The binder covers a stretch of beta strands and neighbouring loops on the bacterial large ribosomal subunit protein uL18, a surface of tyrosines, small polar residues and hydrophobic side chains bordered by positive charges.

Target sequence: MATNDPREKRARRKRRIRKKVAGTAERPRLSVYRSNKHIYAQVIDDSASRSVVGLSDRSEAAKTDGDKTARARALGVAIAKLCQEKGITKVVFDRNGYKFHGRVRALAEGAREGGLEF

Starting design, a helical minibinder of 70 residues: PSERERILMILEEALREFLRENGMEYTKENFTKEVMANVFLRGHKIVKERGLDLDLFKDTFLDYEEEKMQ

Computed backbone of the complex, before any changes:
């Protein structure tokens, strides 16, 4: 039975808005997760419900002398290199609702410097 | 159990389930970055669905990953 509840319709709209970004095997999703302390990125094939790569700013590949923003940029470069090793050059960037600035922007810039297109 | 302990249990279950589904043994050689990325993916979904603290999840995962890959 279809629902006519206005509250249920509002809930459906909210879920739909959050579902705009999806990846495929040919163009997977570069997803960013940020906490107060760290940033984690992974590349997801949503059609297979599988993560292809994942890396954090705590990894050796992301180590740098700089601040959190410099680490986030280095992480972006590192994850791009891992993607290229797997034959992945094009992704869909998913900022997970974070504003495109600071560490999130730095990661995206580093990923592009490392060769990812998005 | 504390919320961190609940998250660790979710991560451990996710790791064991992922390994089992892929015919992999529970051994240090299989605790790769790729496997742990899939543990993150599964754990994040469960933690979100249960309304647990996602910021705590992210930091707890990084500790868990480091311990497994040591």

All structures and effects described here come from computation, not from experiment. Each mutant is made from, and compared with, the best design so far, called the reference.

Problem: What happens when binder helix 2 takes Glu34 to Arg, Met36 to Leu and Phe40 to His?

Solution: Computed binding goes down sharply. Glu34's salt bridge to target Lys86 gives way to two neighbouring positive charges, a likely cause. Leu36 stays marginal, while His40 keeps the packing against target Tyr33 and Tyr40 and adds a hydrogen bond to target Gln42.

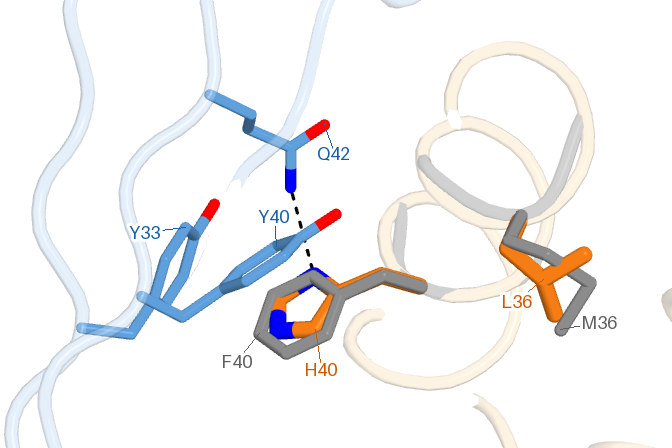
Phe40 to His and Met36 to Leu, with old side chains gray, new ones orange, and target Tyr33, Tyr40 and Gln42 blue. Each close-up shows one of several predicted models, with close polar atoms joined by dashes; the text follows the consensus of the predictions, so the two can differ.

Problem: How do Asn22 to Glu in binder helix 1 and Asp55 to Glu in helix 3 fare?

Solution: Predicted affinity is higher, and this mutant becomes the reference. Glu22 turns a hydrogen bond with target Arg50 into a salt bridge. The longer Glu55 rests against target Ser35, which Asp55 only grazes, and hydrogen-bonds to the backbone of target Asn36. Either mutation could be responsible.

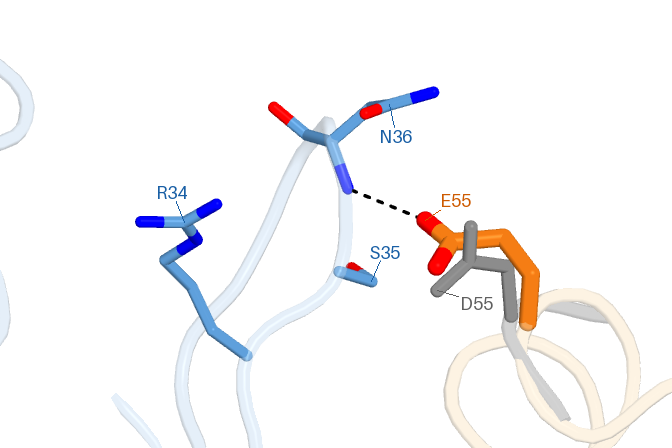
Asp55 to Glu beside target Arg34, Ser35 and Asn36.

Problem: What follows from the binder mutations Phe18 to Val, Glu34 to Ala and Ala37 to Ile?

Solution: The mutant comes out far behind in the prediction, with no reliable placement on the target. In the reference, Phe18 of helix 1 lies against target Arg50, and Glu34 pairs with target Lys86. Losing these contacts, or crowding the strands with Ile37, may be to blame.

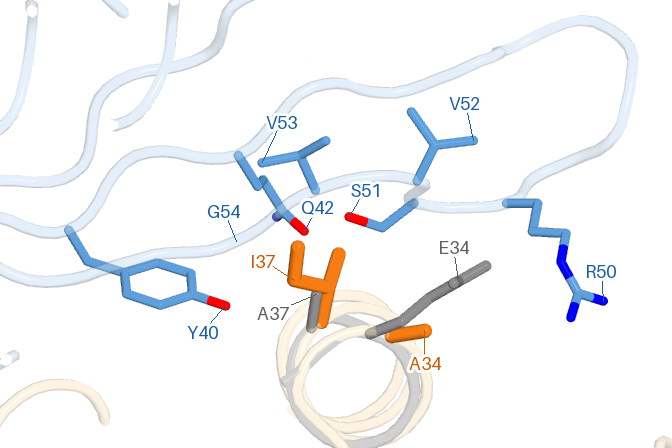
Ala37 to Ile and Glu34 to Ala, laid onto the reference pose near target Gln42 and Arg50 through Gly54.

Problem: What do Glu22 to Arg and Glu66 to Asn do to the binder?

Solution: The predicted effect is negative. Arg22 puts a like charge beside target Arg50, and the neutral Asn66 in helix 3 gives up a salt bridge to target Arg58. Both target arginines seem to prefer acidic partners.

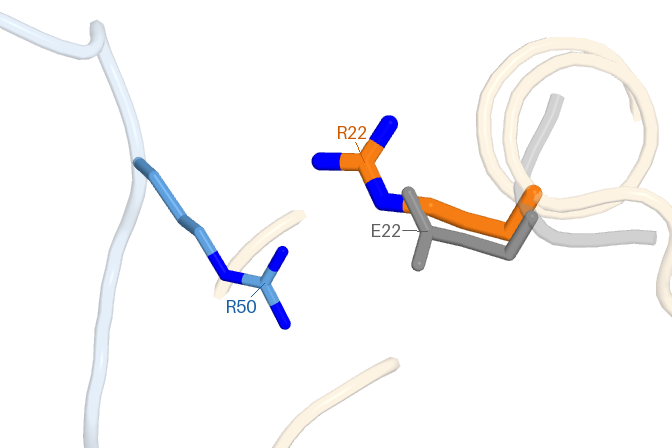
Glu22 to Arg beside target Arg50.

Problem: How does the binder respond to Phe18 to Met, Ala37 to Tyr and Glu55 to Lys?

Solution: Predicted affinity is much lower, and no dependable complex emerges. Ala37 of helix 2 skims the target's strands, where a tyrosine may not fit, but the contacts of Phe18 and Glu55 are also at stake.

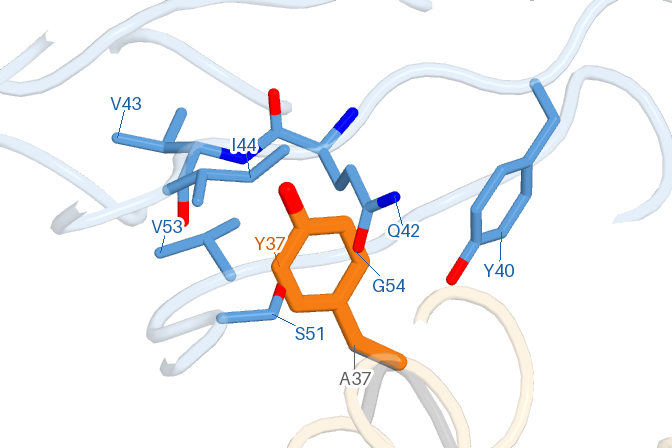
Ala37 to Tyr, laid onto the reference pose near target Tyr40, Gln42, Ile44 and Val53.

Problem: What if binder helix 3 takes Phe61 to Gln and Leu62 to Tyr?

Solution: Computed binding drops steeply, and the binder's position becomes uncertain. In the reference, Phe61 meets target Tyr40, and Leu62 nestles among target His38, Ser56 and Arg58. A polar amide and a bulkier ring plausibly disrupt this packing.

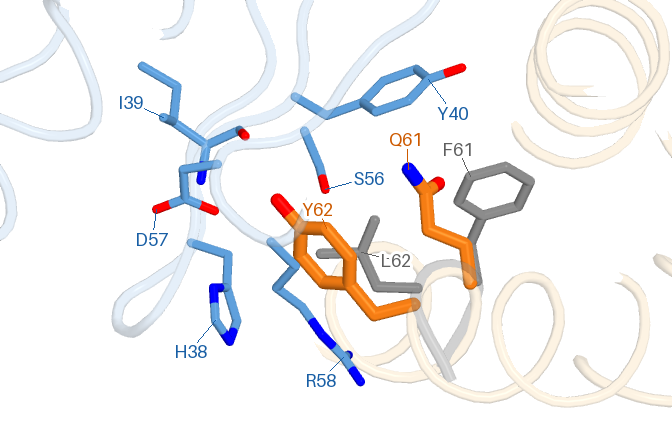
Phe61 to Gln and Leu62 to Tyr, laid onto the reference pose near target His38, Tyr40, Ser56 and Arg58.

Problem: Where do Phe61 to Trp and Glu66 to Phe leave the binder?

Solution: It falls far behind in the prediction. Trp61 still meets target Tyr40, but Phe66 has no lasting contact to replace the salt bridge with target Arg58. Binder Lys58 and Leu62 also lose some packing.

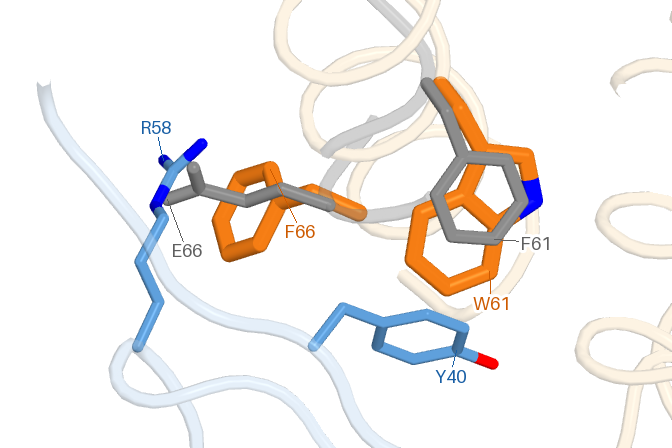
Phe61 to Trp and Glu66 to Phe with target Tyr40 and Arg58.

Problem: What is the effect of Phe40 to Gln and Glu66 to Asp in the binder?

Solution: The predicted effect is strongly negative. Gln40 keeps contact with target Tyr33 and Tyr40 and hydrogen-bonds to target Gln42, while Asp66 retains the salt bridge. Binder Glu55 lets go of target Ser35 and Asn36, but the contacts hardly explain so large a fall.

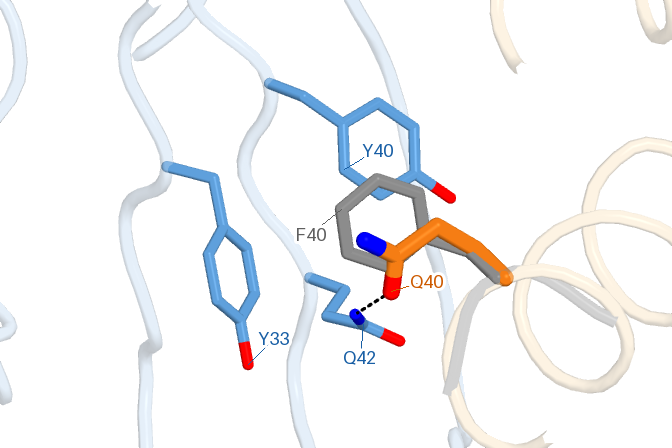
Phe40 to Gln among target Tyr33, Tyr40 and Gln42.

Problem: How does a binder with Phe18 to Ala and Glu66 to Phe compare?

Solution: Its predicted affinity is far lower. Ala18 no longer reaches target Arg50, and Phe66 merely brushes target Arg58, where binder Leu62 trades packing for a backbone hydrogen bond. Poorer contact with both arginines is the likely cost.

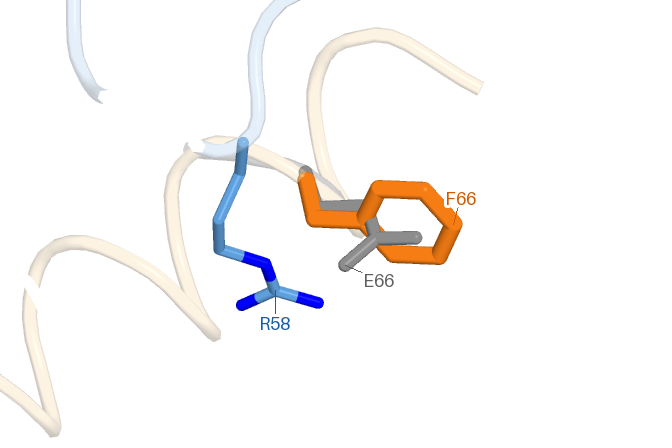
Glu66 to Phe beside target Arg58.

Problem: What happens with Asp59 to Ser, Asp63 to Glu and Glu66 to Asp in binder helix 3?

Solution: Computed binding goes down markedly. Ser59 loses the hydrogen bond to target Ser35, and Glu63 loses the salt bridge to target Arg58, although Asp66 keeps its own. Side-chain length appears to matter here as well as charge.

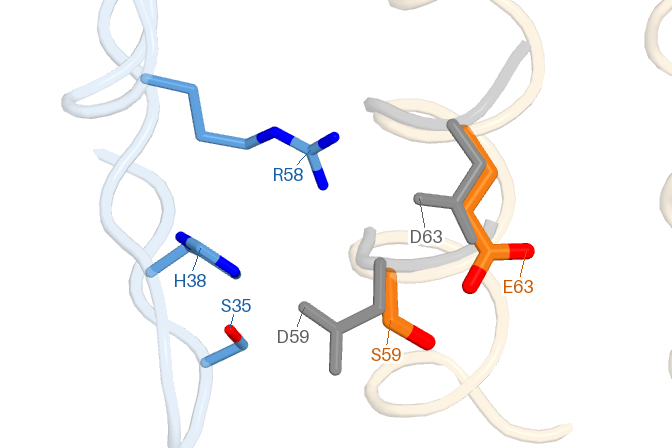
Asp59 to Ser and Asp63 to Glu near target Ser35, His38 and Arg58.

Problem: What do the binder mutations Lys33 to Arg, Phe61 to Val and Leu62 to Met bring?

Solution: The prediction puts this mutant far behind. Arg33 and Met62 preserve their predecessors' contacts, but the small Val61 loses touch with target Tyr40. That loss may outweigh the new contacts of binder Ala37 and Phe40 with target Gln42.

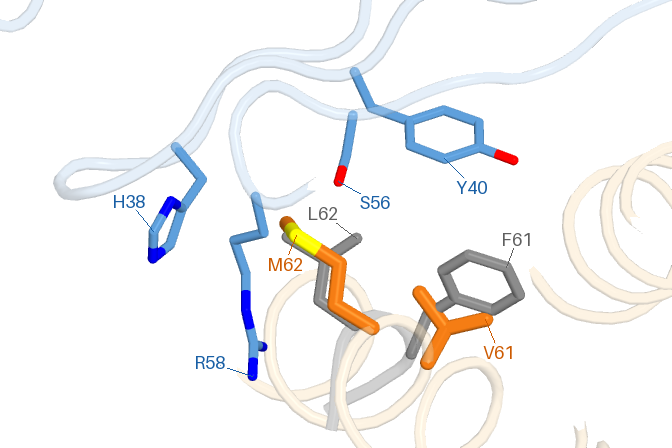
Phe61 to Val and Leu62 to Met near target His38, Tyr40, Ser56 and Arg58.

Problem: How does the binder fare with Lys33 to Tyr, Phe40 to His and Glu55 to Asp?

Solution: Computed binding goes up, making this mutant the reference. Where Lys33 of helix 2 touches only target Leu55, the tyrosine also covers target Ser59 and Ala61 and hydrogen-bonds to the backbone of target Glu60 and Ala61. His40 keeps a ring against the target's tyrosines while bonding to target Gln42. Binder Glu34 gains a salt bridge to target Arg50, and binder Ala37 settles against target Val53. Together these gains seem to outweigh the contacts lost by returning to Asp55.

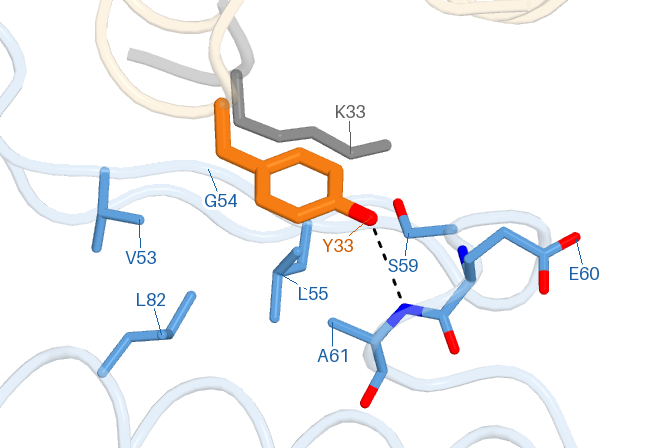
Lys33 to Tyr near target Leu55, Ser59, Glu60 and Ala61.

Problem: What follows from Phe18 to Leu, His40 to Gln and Asp63 to Met in the binder?

Solution: Predicted affinity is much lower. Leu18 and Met63 lose hold of target Arg50 and Arg58, respectively. Gln40 still bonds to target Gln42 but leaves target Tyr40, and binder Tyr33 loses its hydrogen bonds to the loop. Any of these losses could contribute.

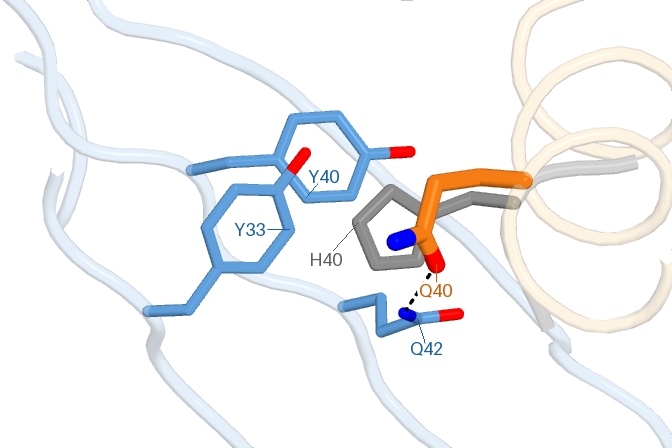
His40 to Gln among target Tyr33, Tyr40 and Gln42.

Problem: What if binder helix 2 takes Glu34 to Tyr and Ala37 to Arg?

Solution: The predicted effect is large and negative, with no trustworthy bound arrangement. Tyrosine cannot replace the salt bridges to target Arg50 and Lys86, and arginine is probably too large for the space beside target Val53.

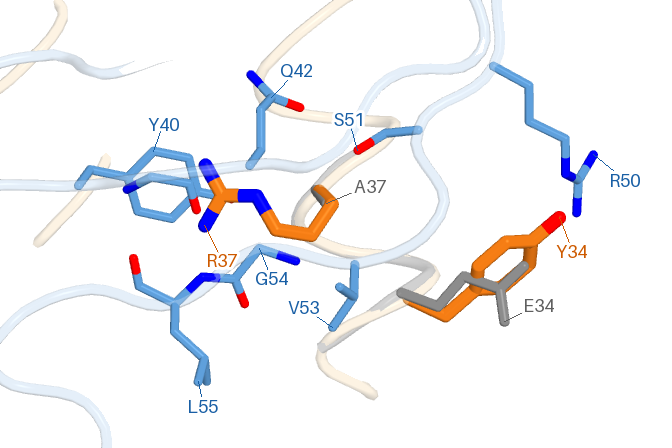
Glu34 to Tyr and Ala37 to Arg, laid onto the reference pose near target Gln42, Arg50 and Val53.

Problem: How do Glu34 to Ala and Met36 to Ser affect the binder?

Solution: Computed binding falls heavily, and the binder cannot be placed with confidence. Met36 only grazes target Tyr40 in the reference, so losing Glu34's salt bridges is the likelier cause, though serine could also weaken the helix.

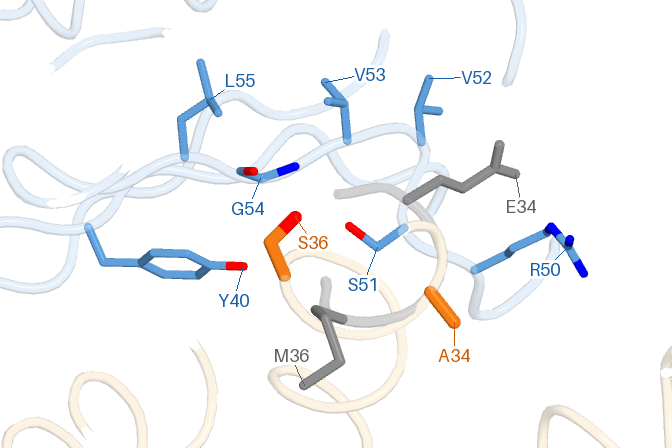
Glu34 to Ala and Met36 to Ser, laid onto the reference pose near target Tyr40, Arg50 and Val52.

Problem: What comes of the binder mutations Glu34 to Leu, Phe61 to Leu and Asp63 to Ser?

Solution: This mutant comes out far behind in the prediction, without a convincing complex. It removes acidic partners for target Arg50, Lys86 and Arg58, along with a ring against target Tyr40, and these effects cannot be separated.

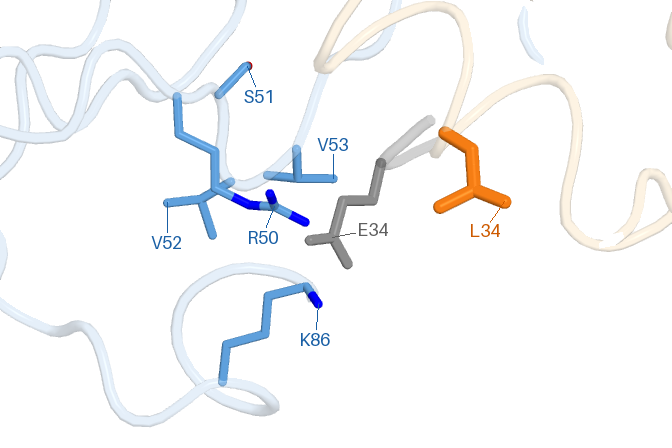
Glu34 to Leu, laid onto the reference pose near target Arg50, Val52 and Lys86.

The best design overall carries Asn22 to Glu, Lys33 to Tyr and Phe40 to His, with position 55 back at its original Asp. Its predicted affinity is far higher than that of the starting design.

Final sequence: PSERERILMILEEALREFLREEGMEYTKENFTYEVMANVHLRGHKIVKERGLDLDLFKDTFLDYEEEKMQ

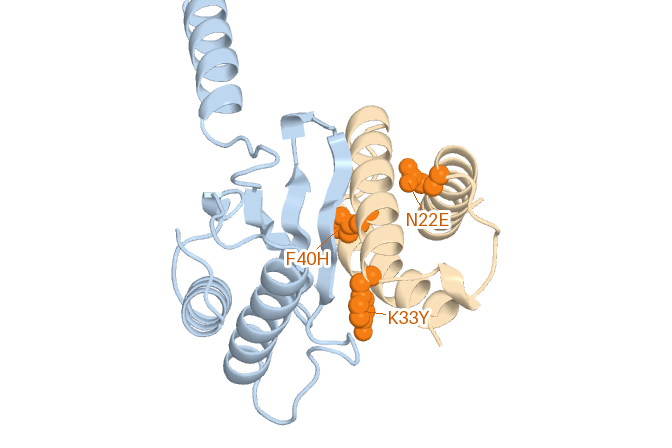
The final complex, with the target pale blue, the binder pale orange and side chains that differ from the start as orange spheres.

The predictions favor a binder that meets this target's positive charges with acids: Glu22 and Glu34 for target Arg50, Glu34 also for target Lys86, and Asp63 and Glu66 for target Arg58. They also favor well-fitted rings: Phe18 against target Arg50, Phe61 against target Tyr40, and binder Tyr33 and His40, which combine packing with hydrogen bonds. The preferred binder keeps a small Ala37 against the strands, Asp59 bonded to target Ser35, and a hydrophobic Leu62.

Since every mutant combines mutations, these preferences are inferences. The predictions argue against removing or reversing the salt-bridging acids, enlarging binder position 37, replacing Phe18 or Phe61 with non-aromatic side chains, or putting glutamine in place of the ring at binder position 40.